# Mutating an antibody against a VOC domain-containing protein

The surface this antibody covered was a patch of strands and loops, with a helical edge, on a VOC domain-containing protein from Intestinibaculum porci. The structures and binding effects we will discuss all came from computation, and none was measured.

The target sequence: MTEHIVYVHDPKAMKAYYTDKLGFTLLAEREGPRYVLGFENTPIRIVLASRHLATDPKQANEMPSLLLKVKDIHKVYNTMRDRGVVVSDLFELGDMKTFNFADGENHYMACWQR

The starting antibody Fv: VH: EVQLVQSGAEVKKPGASVKVSCKASGYFSTNALMYWVRQAPGQGLEWIGEILPILGHINFNEKFKSRATLTVDTSTSTAYLELSSLRSEDTAVYYCARQLVLIYWGQGTLVTVSS VL: DIQMTQSPSSLSASVGDRVTITCKASQNNDNNVAWFQQKPGKAPKGLIRSGGPLSSGVPSRFSGSGSGTDFTLTISSLQPEDFATYYCQQRRGGSLTFGQGTKVEIK

Predicted starting complex, target first:
């Protein structure tokens, strides 16, 4: 399991956005607060933390390069789009499919499927 | 807001090569598709090819496949197009574009190929 | 190999006119068409995807519609700053294709 910290202005609001709009599951709440989120059966964990907890302000502004490998990208895409998530088009790139999406504070991530 | 800044204009002779750079500012992500388009004087837009670095994807318009090279330097957030064996018909403005939710364009780089 | 055919190739219009530009794809596609505006000497600027939100700073007089093979960009009340060339763009089969452009000129 690999944890990726995403620094946000409003951890409570973003936790709700991730669970209600993006389809993440809240796995743990740590001091700070820090919310640990998982997505489906992926080994990736996102830790939402307040920006003031970042030790380097420049690092807090960077986007993690996150790819979520999903089993049914059309289902994930349609669900996010229907919930009003800001999404790109769904790209077909040879035998792969991928799309980008934004969280509630415009952090961009991607889903992909081979 | 994503901004793309391209290298300056180039004047080349037939048979030479040109390498155009495209630096991304603001949020940068290697999971965003980057593509290159050119526009000859008075003409429309022509797709050259694309790169998605994190998945190792590179694809070209067949017209350019033998002469074009696309690379990305992730440490500097800079994409490159190299076009070899230049001809006068390659005289055009070359644009980079980044595909996120919206498409963001660079300002363009004029490449002039003349004797 | 999707080909995109825009109609018309050019048009003359007055300020206040409703302008409609069409883009026809040679094959049905799962993706929406993106629309771009280009003024002389400037880079293309994204406007809208068909059925999607406007790009930042794009006025509400622009709208995009269509599906399958037929797509439309509409300018509900043409303004002086809208005189430009407009392109549609679509992706399918690993290729990205632009229409040939529609030049909107002052009547």
């Amino acid at each position: 399991m690999t944890e990726h910290i995403v620094y946000v202005h409003d951890p409570k609001a973003m936790k709700a956005y991730y669970t209600d709009k993006l389809g993440f599951t809240l796995l743990a709440e740590r001091e700070g607060p820090r919310y640990v989120l998982g997505f489906e059966n992926t080994p990736i964990r996102i830790v939402l933390a307040s920006r003031h907890l970042a030790t380097d302000p420049k690092q807090a502004n960077e986007m993690p390069s996150l790819l979520l490998k999903v089993k049914d990208i059309h289902k994930v895409y349609n669900t996010m789009r229907d919930r009003g998530v800001v999404v790109s088009d769904l790209f077909e790139l040879g035998d792969m499919k991928t799309f980008n999406f934004a969280d509630g504070e415009n952090h961009y991530m991607a889903c992909w499927q081979r | 807001e994503v901004q793309l800044v391209q290298s300056g204009a180039e004047v080349k002779k037939p048979g030479a090569s040109v390498k155009v750079s495209c630096k991304a500012s603001g949020y940068f992500s290697t999971n965003a598709l980057m593509y290159w388009v050119r526009q000859a004087p008075g003409q429309g837009l022509e797709w050259i090819g694309e790169i998605l670095p994190i998945l190792g994807h590179i694809n070209f318009n067949e017209k350019f496949k033998s002469r074009a090279t696309l690379t990305v330097d992730t440490s500097t957030s800079t994409a490159y197009l190299e076009l070899s064996s230049l001809r006068s018909e390659d005289t055009a403005v070359y644009y980079c574009a980044r595909q996120l939710v919206l498409i963001y364009w660079g300002q363009g780089t004029l490449v002039t190929v003349s004797s | 190999d999707i080909q995109m055919t825009q109609s018309p190739s050019s048009l003359s219009a007055s300020v206040g006119d409703r302008v409609t530009i069409t883009c026809k794809a040679s094959q049905n596609n799962d993706n929406n068409v993106a629309w771009f505006q280009q003024k002389p000497g400037k880079a293309p600027k994204g406007l809208i995807r068909s059925g999607g939100p406007l790009s930042s700073g794009v006025p509400s007089r622009f709208s995009g519609s269509g599906s399958g093979t037929d797509f439309t960009l509409t300018i509900s009340s043409l303004q002086p700053e809208d005189f430009a060339t407009y392109y549609c763009q679509q992706r399918r089969g690993g290729s990205l294709t632009f229409g040939q452009g529609t030049k909107v000129e002052i009547k």

Numbering ran sequentially along each chain. Each candidate was compared with the reference, the best design so far, which at first was the starting antibody.

## Leucine in place of heavy-chain Ile54

We began at Ile54, in CDR-H2, which rested against target Leu67. In our computational screen, leucine was predicted to leave binding about unchanged, so the reference stood. It met the same target residue, as one might expect of an equally greasy isomer.

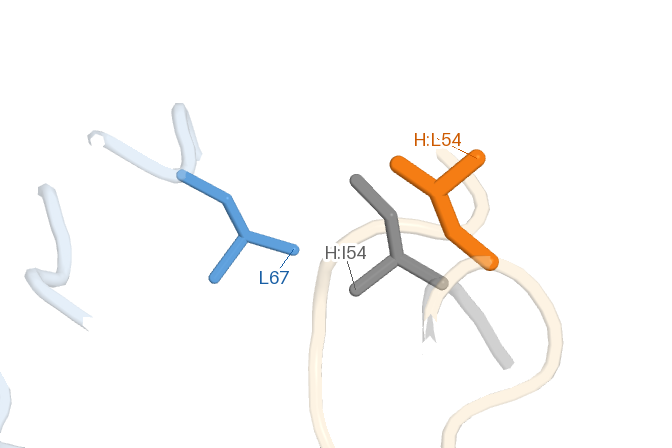
Leucine (orange) in place of heavy-chain Ile54 (gray), with target Leu67 (blue). Here and below, any dashes link polar atoms that lie close in one sampled model; a bond that most other predictions lack is treated as absent in the text.

## Lysine in place of heavy-chain Thr30, glycine in place of heavy-chain Leu55

Thr30, in CDR-H1, grazed target Ser65, while Leu55, in CDR-H2, lay against target Leu67, Met96 and Trp112. All told, this candidate was predicted to bind far more weakly. It could not be placed reliably, so no new contacts could explain why.

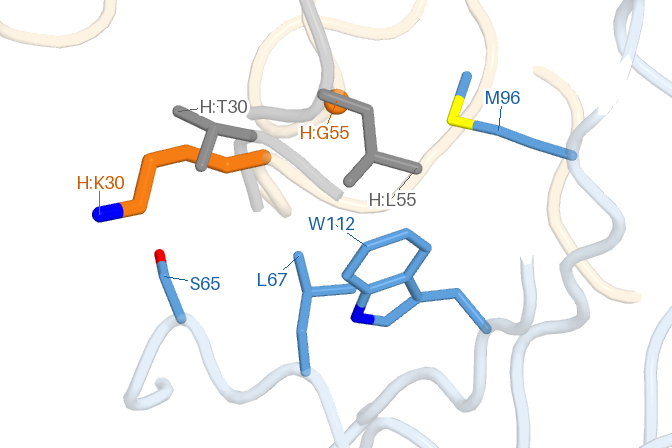
Heavy-chain Lys30 and Gly55, overlaid on the earlier pose, with target Ser65, Leu67, Met96 and Trp112.

## Glycine in place of heavy-chain Leu55

Next, Leu55 alone was changed, amid those three hydrophobic partners. Scoring the glycine suggested poorer binding. The pose was again uncertain, but removing the side chain probably cost nonpolar packing and may have loosened the loop.

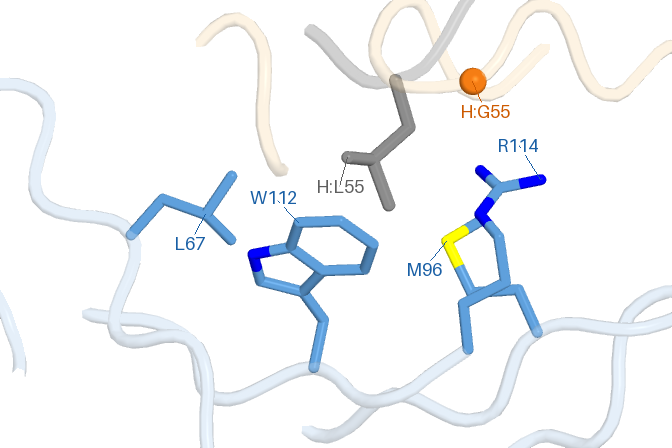
Glycine in place of heavy-chain Leu55, with target Leu67, Met96 and Trp112.

## Arginine in place of light-chain Pro53

Pro53, in CDR-L2, had no lasting contact with the target. In our screen, arginine was predicted to strengthen binding, and this candidate became the reference. The arginine hydrogen-bonded to target Tyr77 and formed a salt bridge with target Asp89, apparently outweighing repulsion from nearby target Arg81. Heavy-chain Ile54, Leu100 and Val101 also gained contacts.

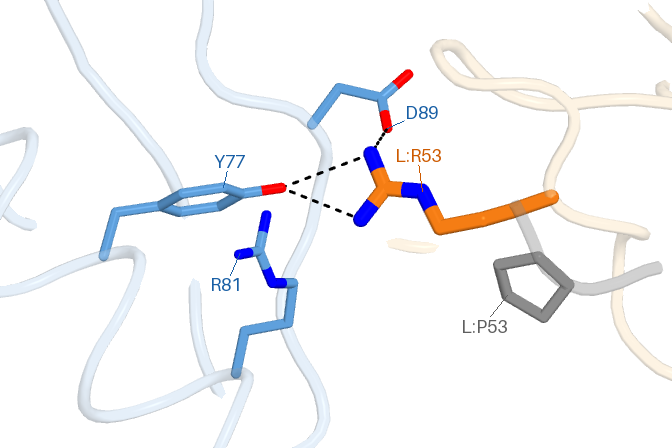
Arginine in place of light-chain Pro53, with target Tyr77, Arg81 and Asp89.

## Tyrosine in place of heavy-chain Leu55

Leu55 still sat against target Leu67, Met96 and Trp112. All told, the tyrosine candidate was expected to bind more weakly. The ring reached target Leu67 and Trp112, but both it and heavy-chain His57 lost target Met96, suggesting that its bulk shifted the loop.

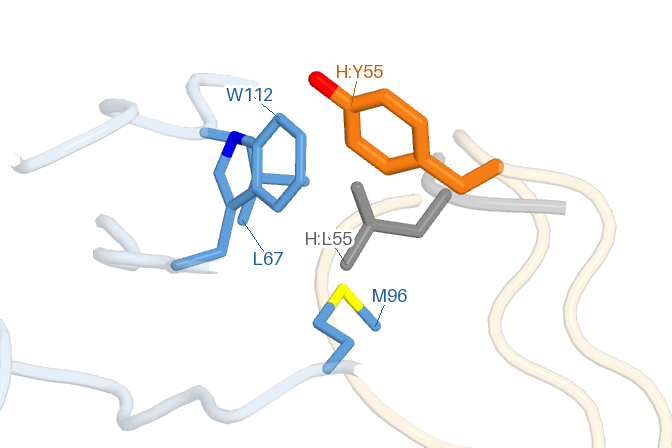
Tyrosine in place of heavy-chain Leu55, with target Leu67, Met96 and Trp112.

## Phenylalanine in place of heavy-chain Leu55

What about a ring without the hydroxyl, in the same hydrophobic cluster? Scoring phenylalanine suggested poorer binding. It kept target Met96 and Trp112 but lost Leu67, and heavy-chain Thr30 and Ile54 lost contacts with target Ser65. The hydroxyl was probably not tyrosine's only problem.

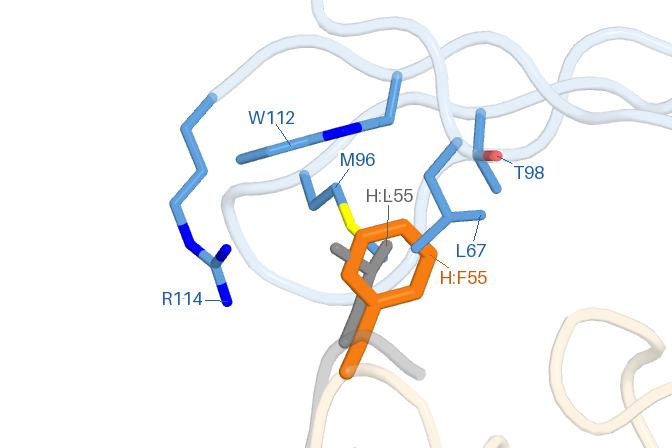
Phenylalanine in place of heavy-chain Leu55, with target Leu67, Met96 and Trp112.

## Phenylalanine in place of heavy-chain Leu55, tyrosine in place of heavy-chain His57

This pair changed both Leu55, in its cluster, and His57, which touched target Leu93 and Met96. Our screen predicted weaker binding. Phenylalanine retained the leucine's partners, but tyrosine held only target Leu93. Backbone hydrogen bonds to target Ser65 and Asp89 disappeared, hinting at a wider disturbance.

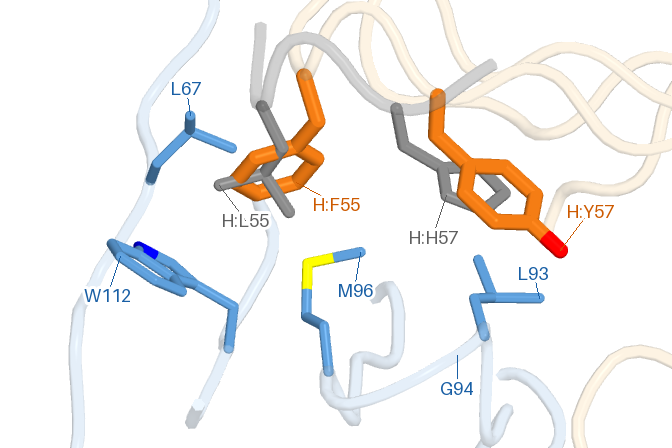
Heavy-chain Phe55 and Tyr57, with target Leu67, Leu93, Met96 and Trp112.

## Phenylalanine in place of heavy-chain Tyr27, glycine in place of heavy-chain Leu55

Tyr27, in CDR-H1, leaned on target Met63 and His107, and Leu55 occupied its usual cluster. All told, the candidate was predicted to bind far more weakly. Phenylalanine found no stable partner, glycine made only a backbone hydrogen bond to target Arg114, and light-chain Arg49 lost its salt bridge to target Asp89. Losing packing in both loops plausibly contributed.

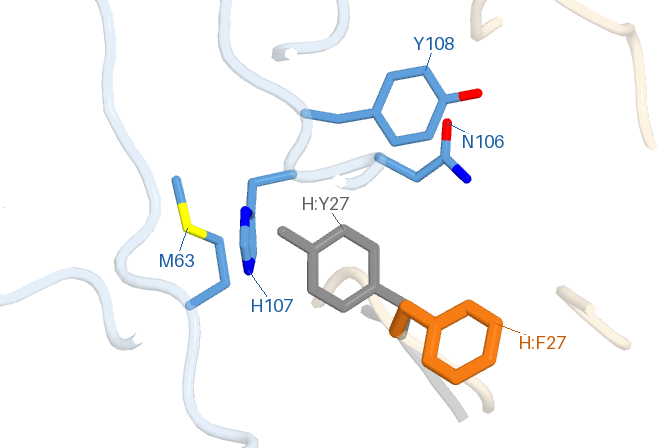
Phenylalanine in place of heavy-chain Tyr27, with target Met63, His107 and Tyr108.

## Valine in place of heavy-chain Thr30, arginine in place of light-chain Gly94

Thr30 hydrogen-bonded to target Ser65 through backbone and side chain; the glycine, in CDR-L3, had no regular partner. Scoring the pair suggested poorer binding. Valine, lacking a hydroxyl, kept only the backbone bond, and arginine touched the target's own Gly94. Light-chain Arg49 lost its salt bridge. Either mutation could have been responsible.

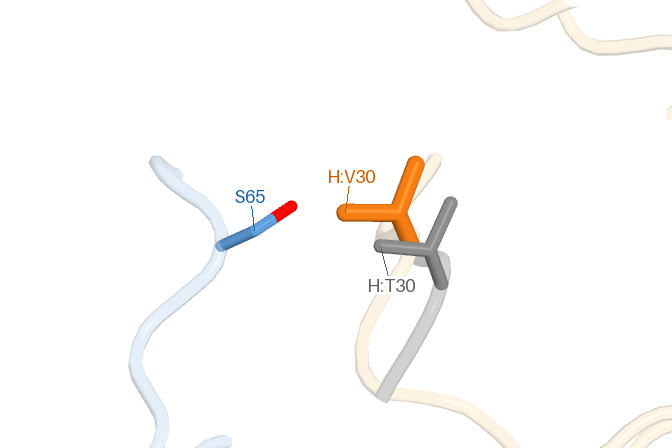
Valine in place of heavy-chain Thr30, with target Ser65.

## Leucine in place of heavy-chain Asn31, lysine in place of light-chain Arg92

Asn31, in CDR-H1, hydrogen-bonded to the backbone of target Leu66, touched target Ala110, and bonded through its own backbone to target Asn100. Arg92, in CDR-L3, made no consistent contact. In our screen, the pair was predicted to strengthen binding, and both entered the reference. Leucine kept the bond to target Asn100 and settled against target Ser65 and Met109, while lysine merely brushed target Glu92. Nonpolar packing may have helped, though this candidate did not separate the mutations.

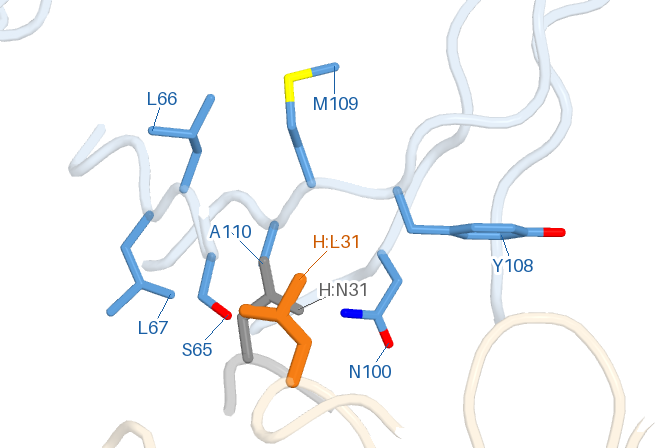
Leucine in place of heavy-chain Asn31, with target Ser65, Leu66, Asn100 and Met109.

## Phenylalanine in place of heavy-chain Leu55, on the updated reference

Leu55 now touched target Thr98 as well as Leu67, Met96 and Trp112. All told, the phenylalanine candidate was computed to bind more weakly. It kept every partner, so the contacts left this result unexplained.

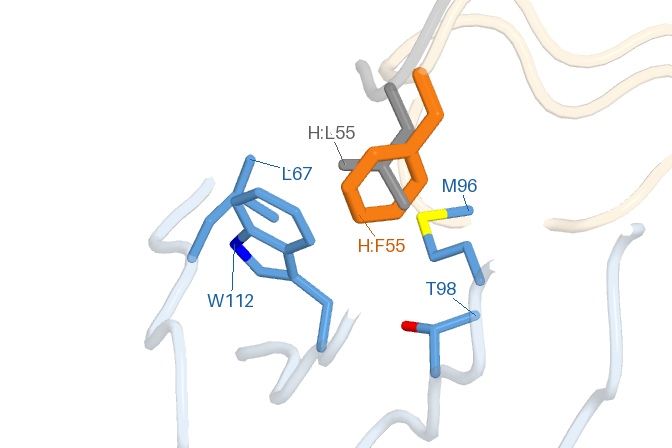
Phenylalanine in place of heavy-chain Leu55, with target Leu67, Met96, Thr98 and Trp112.

## Glycine in place of heavy-chain Leu31

Leu31 lay against target Ser65 and Met109. Scoring glycine suggested poorer binding. It only skimmed target Leu67, Asn100 and Ala110. Heavy-chain Tyr27 and Thr30 recovered earlier contacts, but these apparently could not replace the leucine's packing and backbone bond.

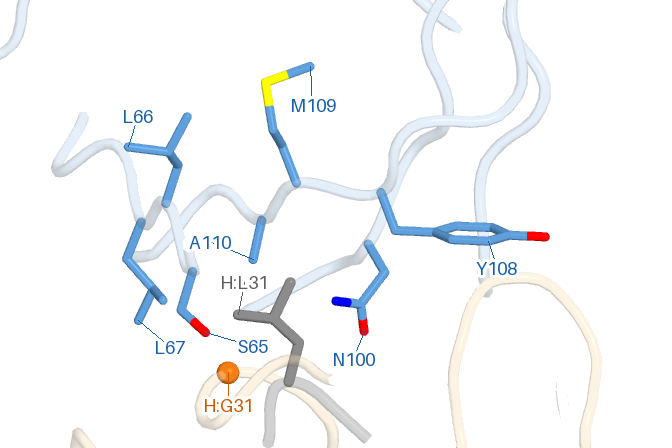
Glycine in place of heavy-chain Leu31, with target Ser65, Asn100 and Met109.

## Glutamate in place of heavy-chain Gln99

Gln99, in CDR-H3, rested on target Phe91. In our screen, glutamate was predicted to strengthen binding, and it joined the reference. It kept that contact, added target Ser88, and hydrogen-bonded to the backbone of target Asp89, while its own backbone bonded to target Asn100. Those gains seemingly outweighed the repulsion from the aspartate's negative charge.

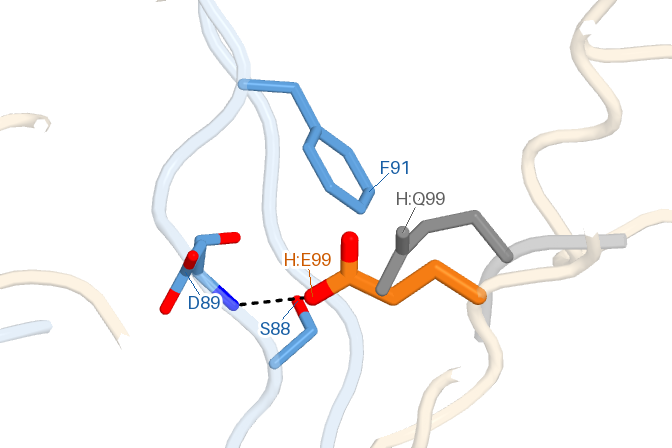
Glutamate in place of heavy-chain Gln99, with target Ser88, Asp89 and Phe91.

## Isoleucine in place of heavy-chain Leu52, alanine in place of heavy-chain Ile54

In CDR-H2, Leu52 scarcely reached target Leu93 and Thr98, while Ile54 pressed on target Ser65 and Leu67. All told, this candidate was predicted to bind more strongly, and it became the reference. Isoleucine packed against target Leu93, and alanine just grazed target Leu67. Heavy-chain Leu55 lost target Trp112, and backbone bonding to target Asn100 passed from heavy-chain Glu99 and Val101 to Leu100. Together, the mutations may have let the loops reseat.

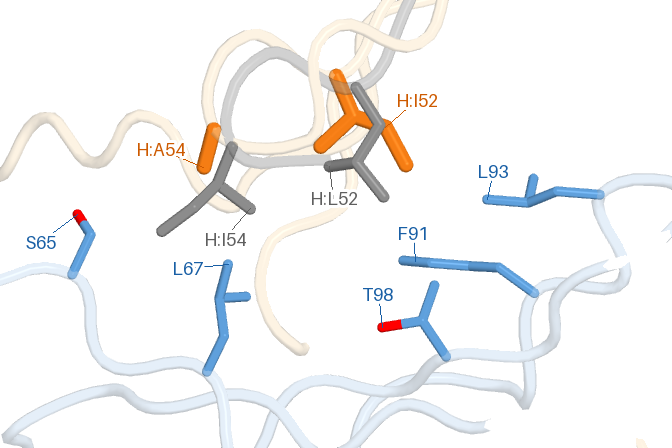
Heavy-chain Ile52 and Ala54, with target Ser65, Leu67, Leu93 and Thr98.

## Isoleucine in place of heavy-chain Thr30

Thr30 still hydrogen-bonded to target Ser65. Scoring isoleucine suggested essentially unchanged binding, so threonine stayed. Isoleucine packed against that serine instead, perhaps a roughly even trade.

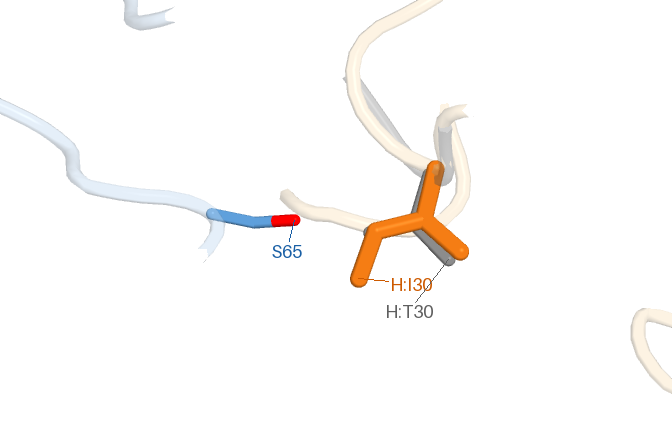
Isoleucine in place of heavy-chain Thr30, with target Ser65.

## Histidine in place of heavy-chain Leu31, alanine in place of heavy-chain Ile52

Leu31 now nestled among target Ser65, Leu67, Tyr108, Met109 and Ala110, and Ile52 met target Leu93. Our screen predicted much weaker binding. Histidine lost target Ser65, Tyr108 and the bond to Asn100, alanine had no dependable contact, and heavy-chain Glu99 lost its bond to target Asp89. A polar ring and a shortened side chain may both have fitted poorly.

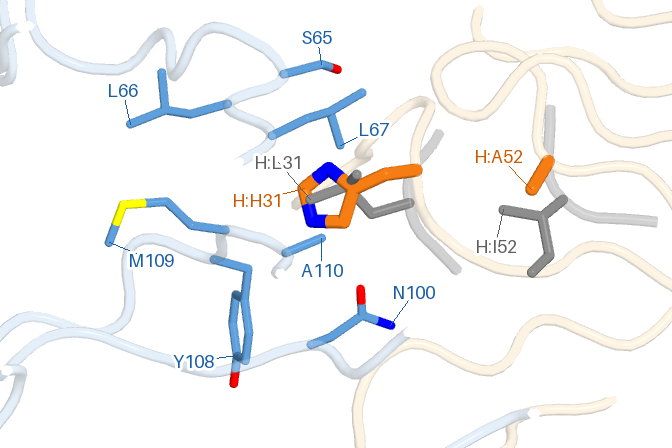
Heavy-chain His31 and Ala52, with target Leu67, Tyr108, Met109 and Ala110.

## Tryptophan in place of heavy-chain Ala54, tyrosine in place of light-chain Arg53

Ala54 brushed target Leu67, while Arg53 engaged target Tyr77, Arg81 and Asp89. All told, the candidate was expected to bind far more weakly. Tryptophan reached target Leu67, Thr98 and Trp112, but heavy-chain Leu55 lost target Leu67, and tyrosine held nothing steadily. The missing salt bridge, crowding in CDR-H2, or both could have been responsible.

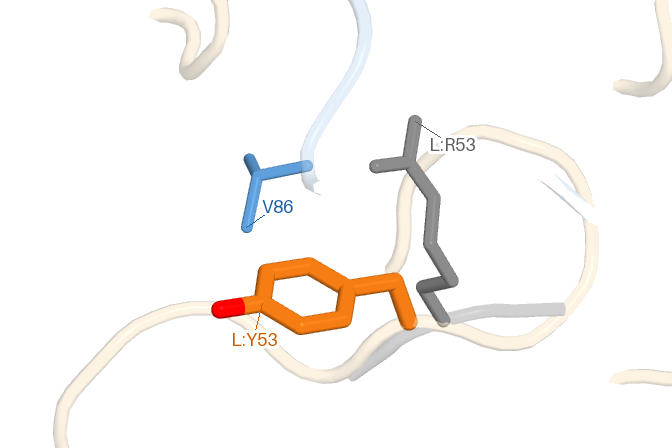
Tyrosine in place of light-chain Arg53, with target Val86.

## Methionine in place of heavy-chain Leu31, arginine in place of light-chain Asn32

Leu31 sat among the same partners, and Asn32, in CDR-L1, lightly touched target Leu90 and Glu92. Scoring the pair suggested poorer binding. Methionine reproduced the leucine's contacts, and arginine formed a salt bridge with target Glu92, but light-chain Arg49 lost its bridge to target Asp89. That exchange may have been unfavorable, though neither mutation was tested alone.

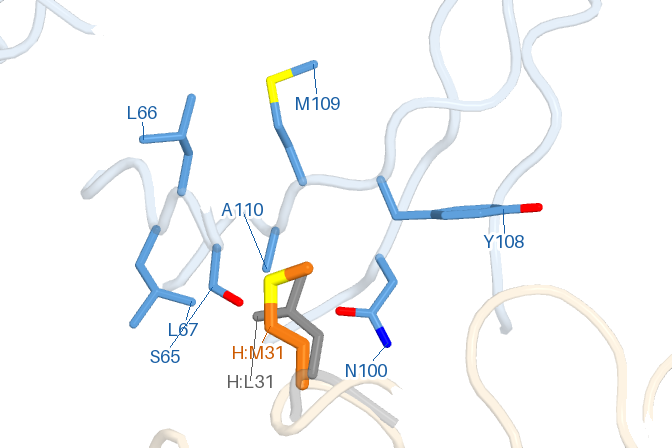
Methionine in place of heavy-chain Leu31, with target Ser65, Leu67, Tyr108 and Met109.

## The mutations carried forward

The best design overall was the candidate that introduced heavy-chain Ile52 and Ala54. It also carried heavy-chain Leu31 and Glu99 and light-chain Arg53 and Lys92. It was predicted to bind far better than the starting antibody, with a confidently modelled interface.

Its sequence: VH: EVQLVQSGAEVKKPGASVKVSCKASGYFSTLALMYWVRQAPGQGLEWIGEIIPALGHINFNEKFKSRATLTVDTSTSTAYLELSSLRSEDTAVYYCARELVLIYWGQGTLVTVSS VL: DIQMTQSPSSLSASVGDRVTITCKASQNNDNNVAWFQQKPGKAPKGLIRSGGRLSSGVPSRFSGSGSGTDFTLTISSLQPEDFATYYCQQRKGGSLTFGQGTKVEIK

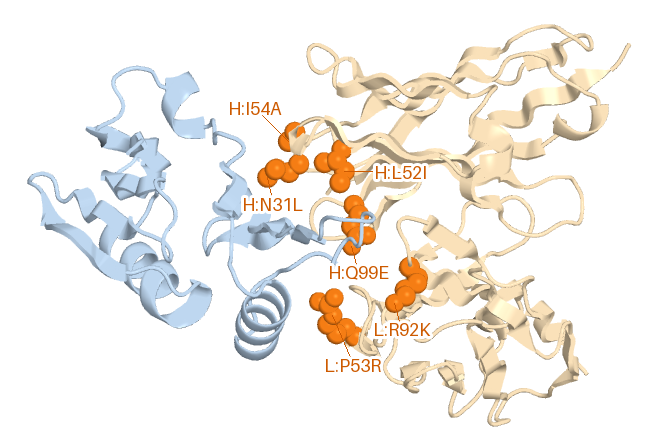
The final complex, with the target pale blue, the binder pale orange and the mutated side chains as orange spheres.

## What this target wanted from a binder

On the heavy chain, the predictions favored medium-sized aliphatic side chains: Leu31 against target Leu67, Tyr108, Met109 and Ala110; Leu55 against target Leu67, Met96 and Thr98; and Ile52, paired with a small Ala54, against target Leu93. Heavy-chain Val101, never varied, covered target Val86, Val87 and Phe101.

Around target Asp89, they favored polar partners: heavy-chain Glu99 bonding to its backbone, and light-chain Arg53 forming a salt bridge alongside the unvaried light-chain Arg49 and Ser50.

They disfavored glycine at heavy-chain 31 or 55 and aromatic rings at 55, and every candidate seen to lose either light-chain salt bridge to target Asp89 fared worse. Added contacts alone did not ensure a predicted gain; the favored designs kept both the aliphatic packing and the polar network around that aspartate.